Scientist: The target is a bacterial DUF4160 domain-containing protein.

Its sequence is: MPKYYEFKVCGYYLYYTAHCIIEAMHVHASDKKLTESGSAKFFVKSNGDTTVERQGIISEREVRIIREFIKDNYKDMYLKWNELSNNGFFGE

The starting minibinder, of 69 residues, is: SKERREKPIAVDNALINASKAIQAGDFDGAERFLDTAEEATKEYEKVGPPHIVKFFRDLIKDLRDKARQ

Structure prediction before any mutation:
Amino acid sequence: MPKYYEFKVCGYYLYYTAHCIIEAMHVHASDKKLTESGSAKFFVKSNGDTTVERQGIISEREVRIIREFIKDNYKDMYLKWNELSNNGFFGE
Amino acid sequence: SKERREKPIAVDNALINASKAIQAGDFDGAERFLDTAEEATKEYEKVGPPHIVKFFRDLIKDLRDKARQ
């Protein structure tokens, strides 16, 4: 699964899955396996706001930190997402 | 909202190339790719949603600022 970054945010990798070919821009958060199961999942809007599709195993505090990171970095993350996906932002 | 939507390929490609040029220190090349991205965004604006056009213009500005640092 492609990672947005090689570093972790509050202990989690941020990545996307093969569903990128049928879904709007999303971010999974997981600490080990870069899978669907147990991962948090966020959809990203064109202004960097997110909807939390699934909290997964992460805490409410960790959700807020990750959403703030996405808000601050969504433009860079969009460029990375677009390397493998033809789909755009959520809610378009 | 999970559905595939029209992709502004010309804009996306120009922005990716500008970003790569900045990473390589080719700031003149980055500026040329950003000029291309602006022209492609102008064409996309004819049919694209305003909030996506705004995102592209904001990203172009950010990348220009980086290229000029």
């Amino acid at each position: 699964m492609p990672k947005y970054y090689e570093f972790k945010v509050c202990g989690y990798y941020l990545y996307y899955t093969a569903h990128c070919i049928i879904e709007a821009m999303h971010v999974h958060a997981s600490d080990k396996k870069l899978t669907e199961s147990g991962s948090a999942k966020f959809f990203v809007k064109s202004n960097g706001d997110t909807t939390v599709e699934r909290q997964g195993i992460i805490s409410e505090r960790e959700v807020r930190i990750i959403r703030e990171f996405i808000k601050d970095n969504y433009k860079d993350m969009y460029l990375k997402w677009n390397e493998l996906s033809n789909n755009g932002f959520f809610g378009e | 909202s999970k559905e595939r939507r029209e992709k502004p390929i010309a804009v996306d490609n120009a922005l990716i190339n500008a970003s790569k040029a900045i990473q390589a220190g080719d700031f003149d090349g980055a500026e040329r790719f950003l000029d291309t991205a602006e022209e492609a965004t102008k064409e996309y604006e004819k049919v694209g949603p305003p909030h996506i056009v705004k995102f592209f213009r904001d990203l172009i500005k950010d990348l220009r600022d980086k290229a000029r640092q």

Where does the binder sit?

Colleague: Against a helical surface around target Y74, K75, Y78, L79 and N82, and loops bearing N86, F89 and E92. All structures and binding outcomes here are computed predictions, with none measured experimentally.

Scientist: Take R5→Q/H51→E. Binder R5, in a loop, grazes target N86, N87 and G88, while H51, in binder helix 3, grazes target S46 and E92. What happens?

Colleague: It is a predicted gain and becomes the running best. Binder Q5 makes a backbone-to-backbone hydrogen bond with target G88, binder K7 settles against target N87 and G88, and binder E51 just reaches target S46. Closer loop contact may help, but neither edit is isolated.

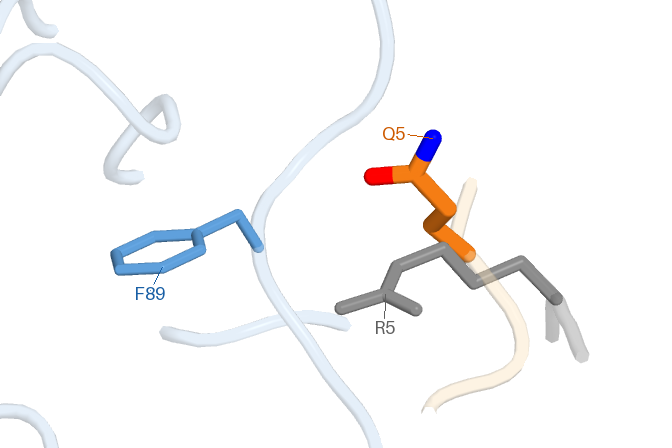
Binder R5→Q near target F89, with the old binder overlaid on the new pose, the old side chain gray, the new orange and the target blue. Here and below, any dashes link polar atoms that lie close in one sampled model; the text goes by what most predictions agree on, which may be fewer bonds.

Scientist: What about K2→V/L63→V? Binder loop residue K2 rests on target F43 and salt-bridges target E53; L63, in binder helix 3, brushes target L79.

Colleague: A large predicted loss. V2 has no lasting contact, V63 still brushes L79, and binder R4 leaves target N87. Losing the lysine's contacts is a plausible cause.

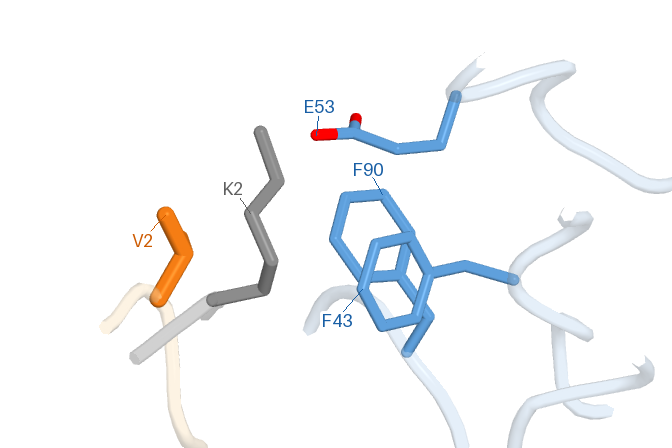
Binder K2→V beside target F43, E53 and F90.

Scientist: And E51→T/D58→Q, in helix 3? These acids lightly touch target S46 and K75, respectively.

Colleague: That mutant is far inferior by the score. It has no reliable placement, so contacts cannot say which edit matters.

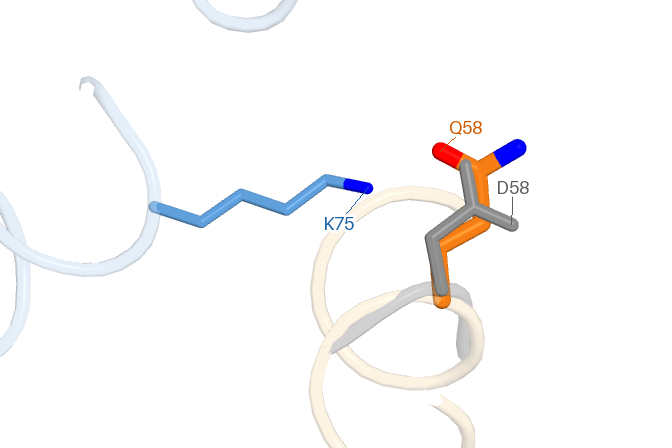
Binder D58→Q beside target K75.

Scientist: Binder D12, in helix 1, lies against target Y78 and N82 and hydrogen-bonds to both. How does D12→N fare?

Colleague: It is predicted to stabilize the complex and is carried forward. N12 keeps those contacts as the pose shifts. Binder I52 gains target F89, binder R4 and K7 stop packing against target N87, and K7 loses a hydrogen bond to target N82. A neutral amide may be easier to bury here than a charged carboxylate.

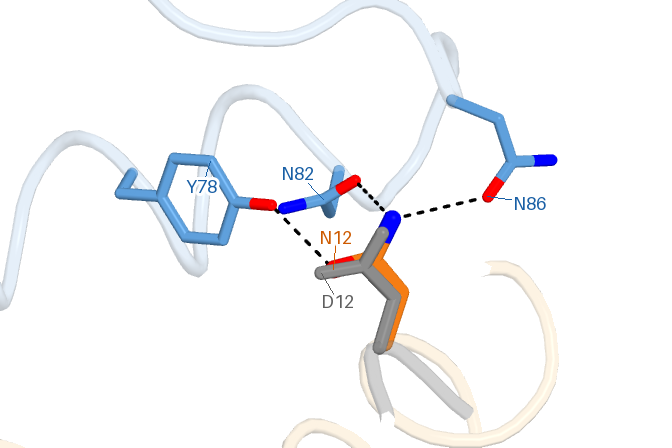
Binder D12→N among target Y78, N82 and N86.

Scientist: Along that helix, I16 leans on target N82. What does I16→V do?

Colleague: The prediction hardly moves, so isoleucine stays. V16 only skims target L79, N82 and E83, suggesting that the extra methyl group contributes little.

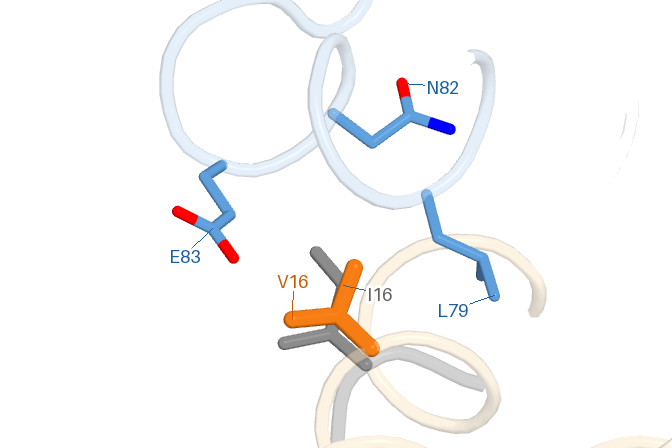
Binder I16→V near target L79, N82 and E83.

Scientist: And I9→Y, where the helix 1 isoleucine just reaches target N86?

Colleague: About level by the score, and not kept. The tyrosine ring lies against N86, but that added contact brings no evident benefit.

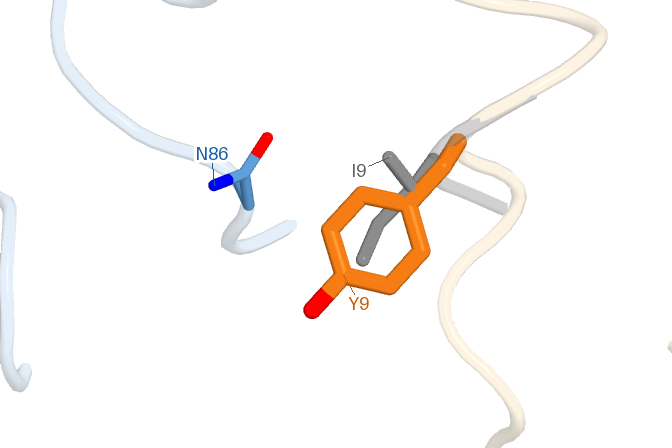
Binder I9→Y beside target N86.

Scientist: Consider K7→Y/F55→N. Binder loop residue K7 hydrogen-bonds to target N87; F55, in binder helix 3, nestles among target Y74, K75, Y78 and F89.

Colleague: The pair is predicted to destabilize the complex greatly, leaving no dependable pose. A small polar asparagine probably cannot replace a ring among those aromatics, though the loop edit may contribute.

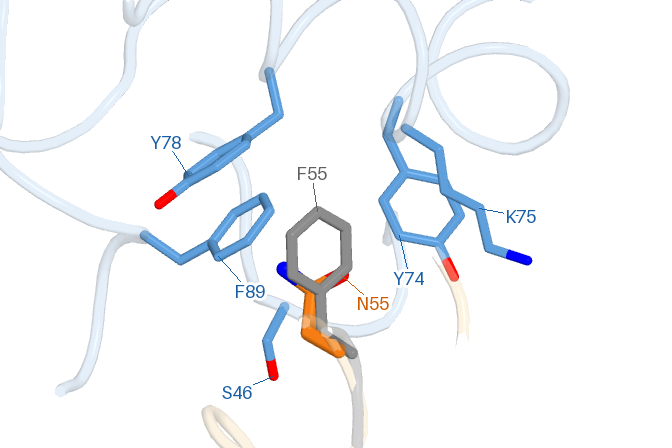
Binder F55→N overlaid on the earlier pose, near target Y74, K75, Y78 and F89.

Scientist: What of Q5→N/F55→Y? Binder Q5 now has no persistent contact, and F55 occupies that same aromatic patch.

Colleague: The predicted loss is large, and the binder's placement is uncertain. Tyrosine keeps the ring, but its hydroxyl may be crowded or buried without a partner.

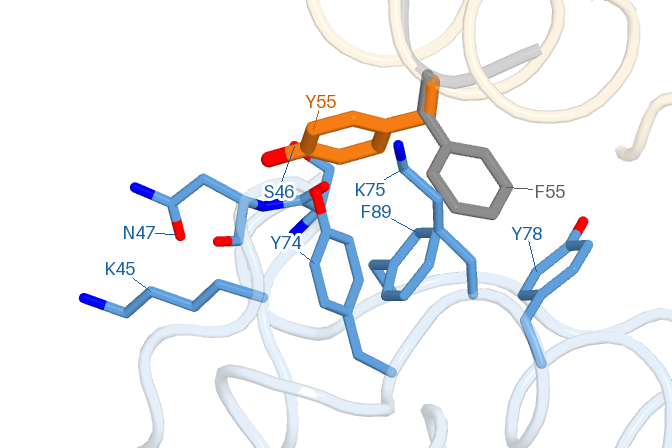
Binder F55→Y overlaid on the earlier pose, near target S46, Y74, Y78 and F89.

Scientist: And Q5→N alone, at that unengaged loop position?

Colleague: Essentially no predicted change, so Q5 remains. N5 also finds no steady partner, although binder L59 gains contact with target K75. This points to F55→Y as the trouble in the previous mutant.

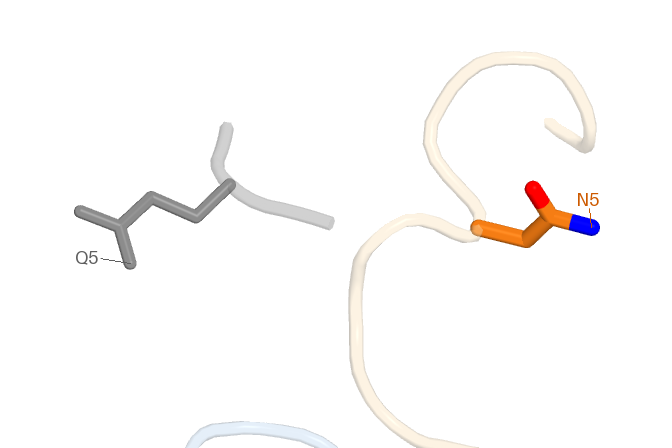
Binder Q5→N, with the old binder overlaid on the new pose and no target residue close enough to draw.

Scientist: How about I16→W/E51→Y? Binder I16 contacts target N82, and binder E51 presses against target E92, bringing like charges together.

Colleague: By the score it is far inferior. Y51 rests on E92 and hydrogen-bonds to its backbone, while W16 loses N82 and merely grazes target L79 and E83. Tryptophan may be too bulky, but the edits are not separated.

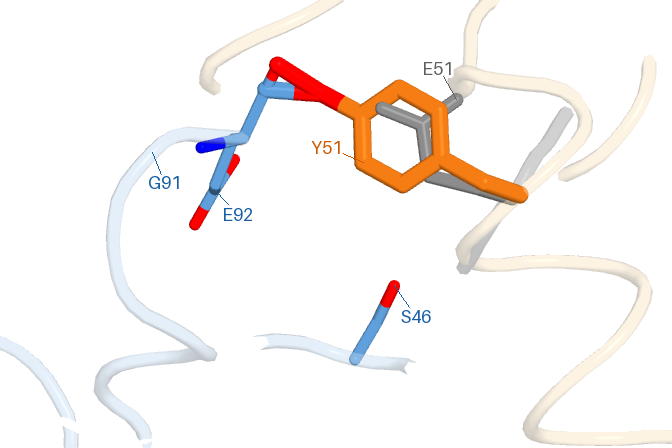
Binder E51→Y near target S46, G91 and E92.

Scientist: Binder L15, in helix 1, makes only glancing contact with target L79. What follows from L15→Y?

Colleague: A large predicted loss, with no trustworthy pose. So slight a contact does not explain it; perhaps the bigger ring disturbs the binder's own packing.

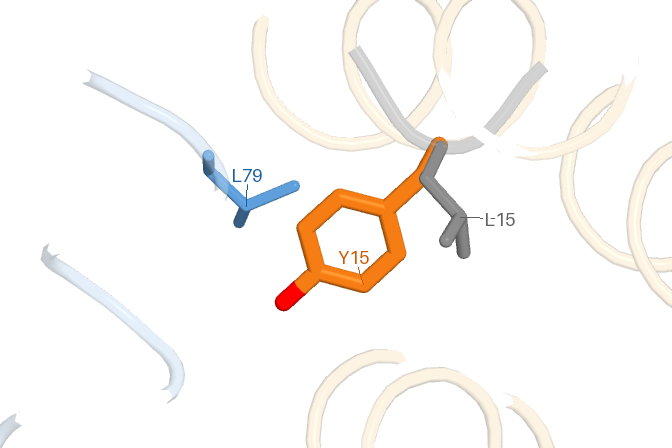
Binder L15→Y overlaid on the earlier pose, beside target L79.

Scientist: Take N12→M/D58→Y. Binder N12 hydrogen-bonds to target Y78 and N82, and binder D58 skims target K75.

Colleague: This is predicted to destabilize the complex severely, and no clear placement emerges. Methionine cannot reproduce the amide's hydrogen bonds, a likely cost, though the tyrosine could also be responsible.

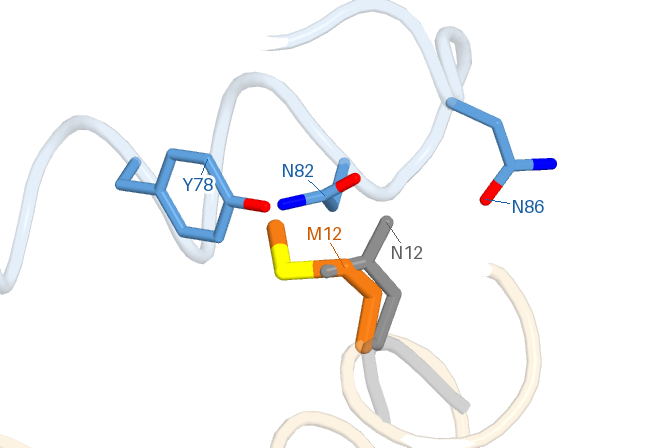
Binder N12→M overlaid on the earlier pose, near target Y78, N82 and N86.

Scientist: And I52→S/F55→Y? In binder helix 3, I52 lies against target F89 and E92, next to binder F55 in the aromatic patch.

Colleague: Far inferior by the score, with the pose unresolved. F55→Y is again suspect, and serine may also give up useful nonpolar contact with F89.

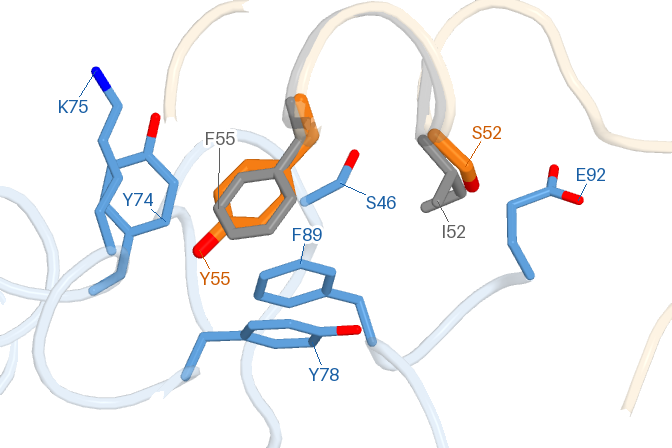
Binder I52→S/F55→Y overlaid on the earlier pose, near target Y74, Y78, F89 and E92.

Scientist: What does E51→L do, given that the glutamate abuts target E92?

Colleague: It leaves the prediction about even and is not adopted. L51 rests on E92, and binder L59 picks up target K75. Removing the like charge seems insufficient by itself.

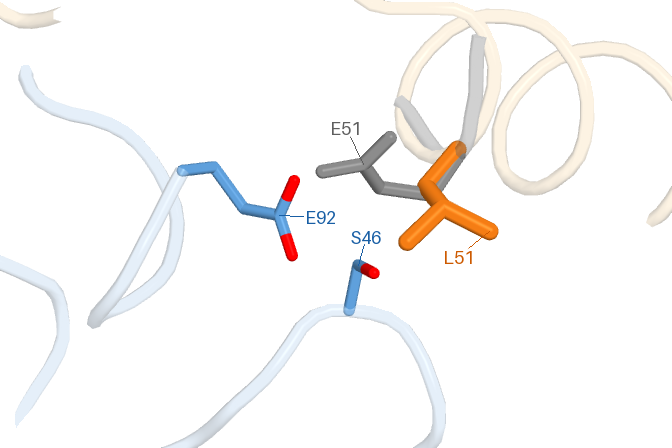
Binder E51→L near target S46 and E92.

Scientist: What about N12→S/I16→V? Both binder residues touch target N82, and N12 hydrogen-bonds to it and to target Y78.

Colleague: Together they bring a large predicted loss. The pose shifts, S12 bonds only to Y78, and V16 brushes target L79 and N82. Since I16→V alone is neutral, the shorter serine's failure to reach N82 probably matters, perhaps compounded by valine.

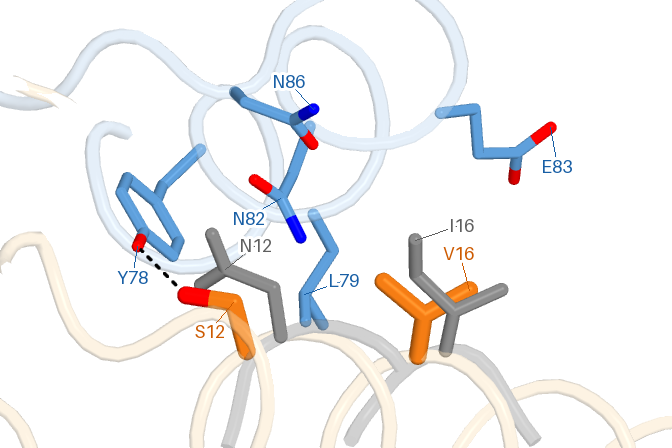
Binder N12→S/I16→V near target Y78, L79, N82, E83 and N86.

Scientist: And E51→S, replacing the acid that sits against target E92?

Colleague: It is superior by the score and becomes the running best. S51 hydrogen-bonds to E92. Given leucine's neutral result, the benefit likely comes from a small donor pairing with the acid. Threonine and tyrosine also carry hydroxyls, but they are bulkier, and their losses come with second edits.

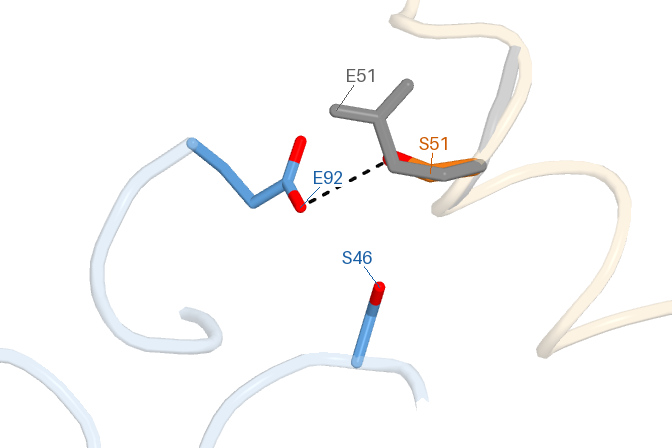
Binder E51→S near target S46 and E92.

Scientist: Its neighbour I52 contacts target F89 and E92. How does I52→R compare?

Colleague: It is a predicted loss. R52 keeps both contacts and adds a salt bridge to E92, and binder P49 also meets E92. These contacts do not explain the result; possibly a charged group is costly beside F89.

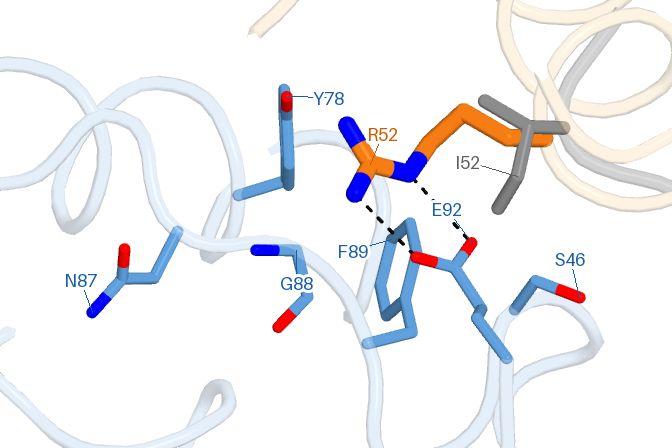
Binder I52→R near target Y78, F89 and E92.

Scientist: And F55→L/D58→M? Binder F55 fills the aromatic patch, while binder D58 grazes target K75.

Colleague: The mutant is far inferior by the score. It adopts a different pose, with L55 against target M1, P2 and A18, and M58 without a stable partner. Leucine may be unable to anchor the original site, though neither edit is tested alone.

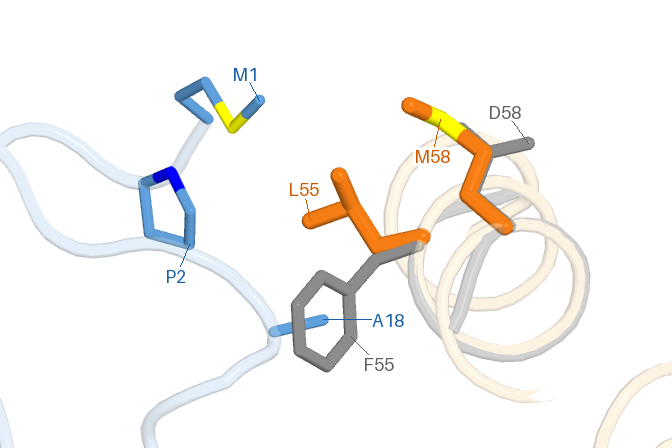
Binder F55→L/D58→M near target M1, P2 and A18, with the old binder overlaid on the new pose.

Scientist: Which design is best overall?

Colleague: The one carrying R5→Q/D12→N/H51→S, with position 51 changed by way of glutamate. It is far superior to the start by the score, and its interface is confidently predicted.

Its sequence is: SKERQEKPIAVNNALINASKAIQAGDFDGAERFLDTAEEATKEYEKVGPPSIVKFFRDLIKDLRDKARQ

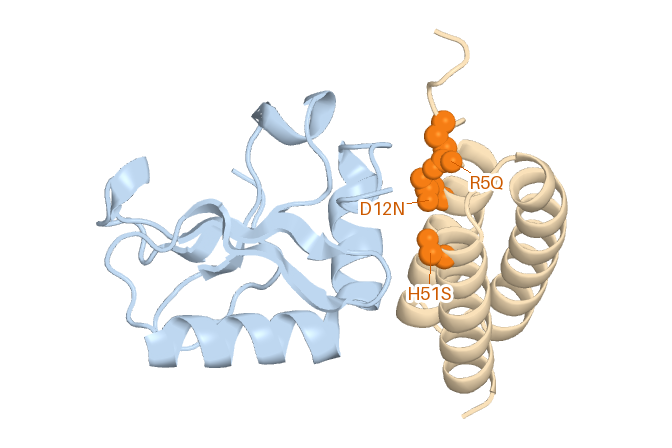
The whole final complex, with the target pale blue, the binder pale orange and side chains that differ from the start as orange spheres.

Scientist: So what does this target want from a binder?

Colleague: The predictions favor phenylalanine at binder position 55, among target Y74, K75, Y78 and F89, supported by nonpolar binder I52 against target F89 and E92. They favor a neutral amide at binder position 12, bonding to both target Y78 and N82, and a small hydrogen-bond donor at binder position 51, facing target E92.

Around these, binder F56 and L59 cover target Y78 and L79, binder D62 salt-bridges target K75, and binder K7 bonds to target N87, though none is edited alone. Binder positions 5, 9 and 16 tolerate asparagine, tyrosine and valine, respectively.

The predictions argue against tyrosine at binder position 15 and arginine at 52. On evidence from paired edits, they also disfavor replacing binder F55, even with tyrosine, or putting serine or methionine at 12, and they suggest caution about removing binder K2 or D58 or adding bulk at 16.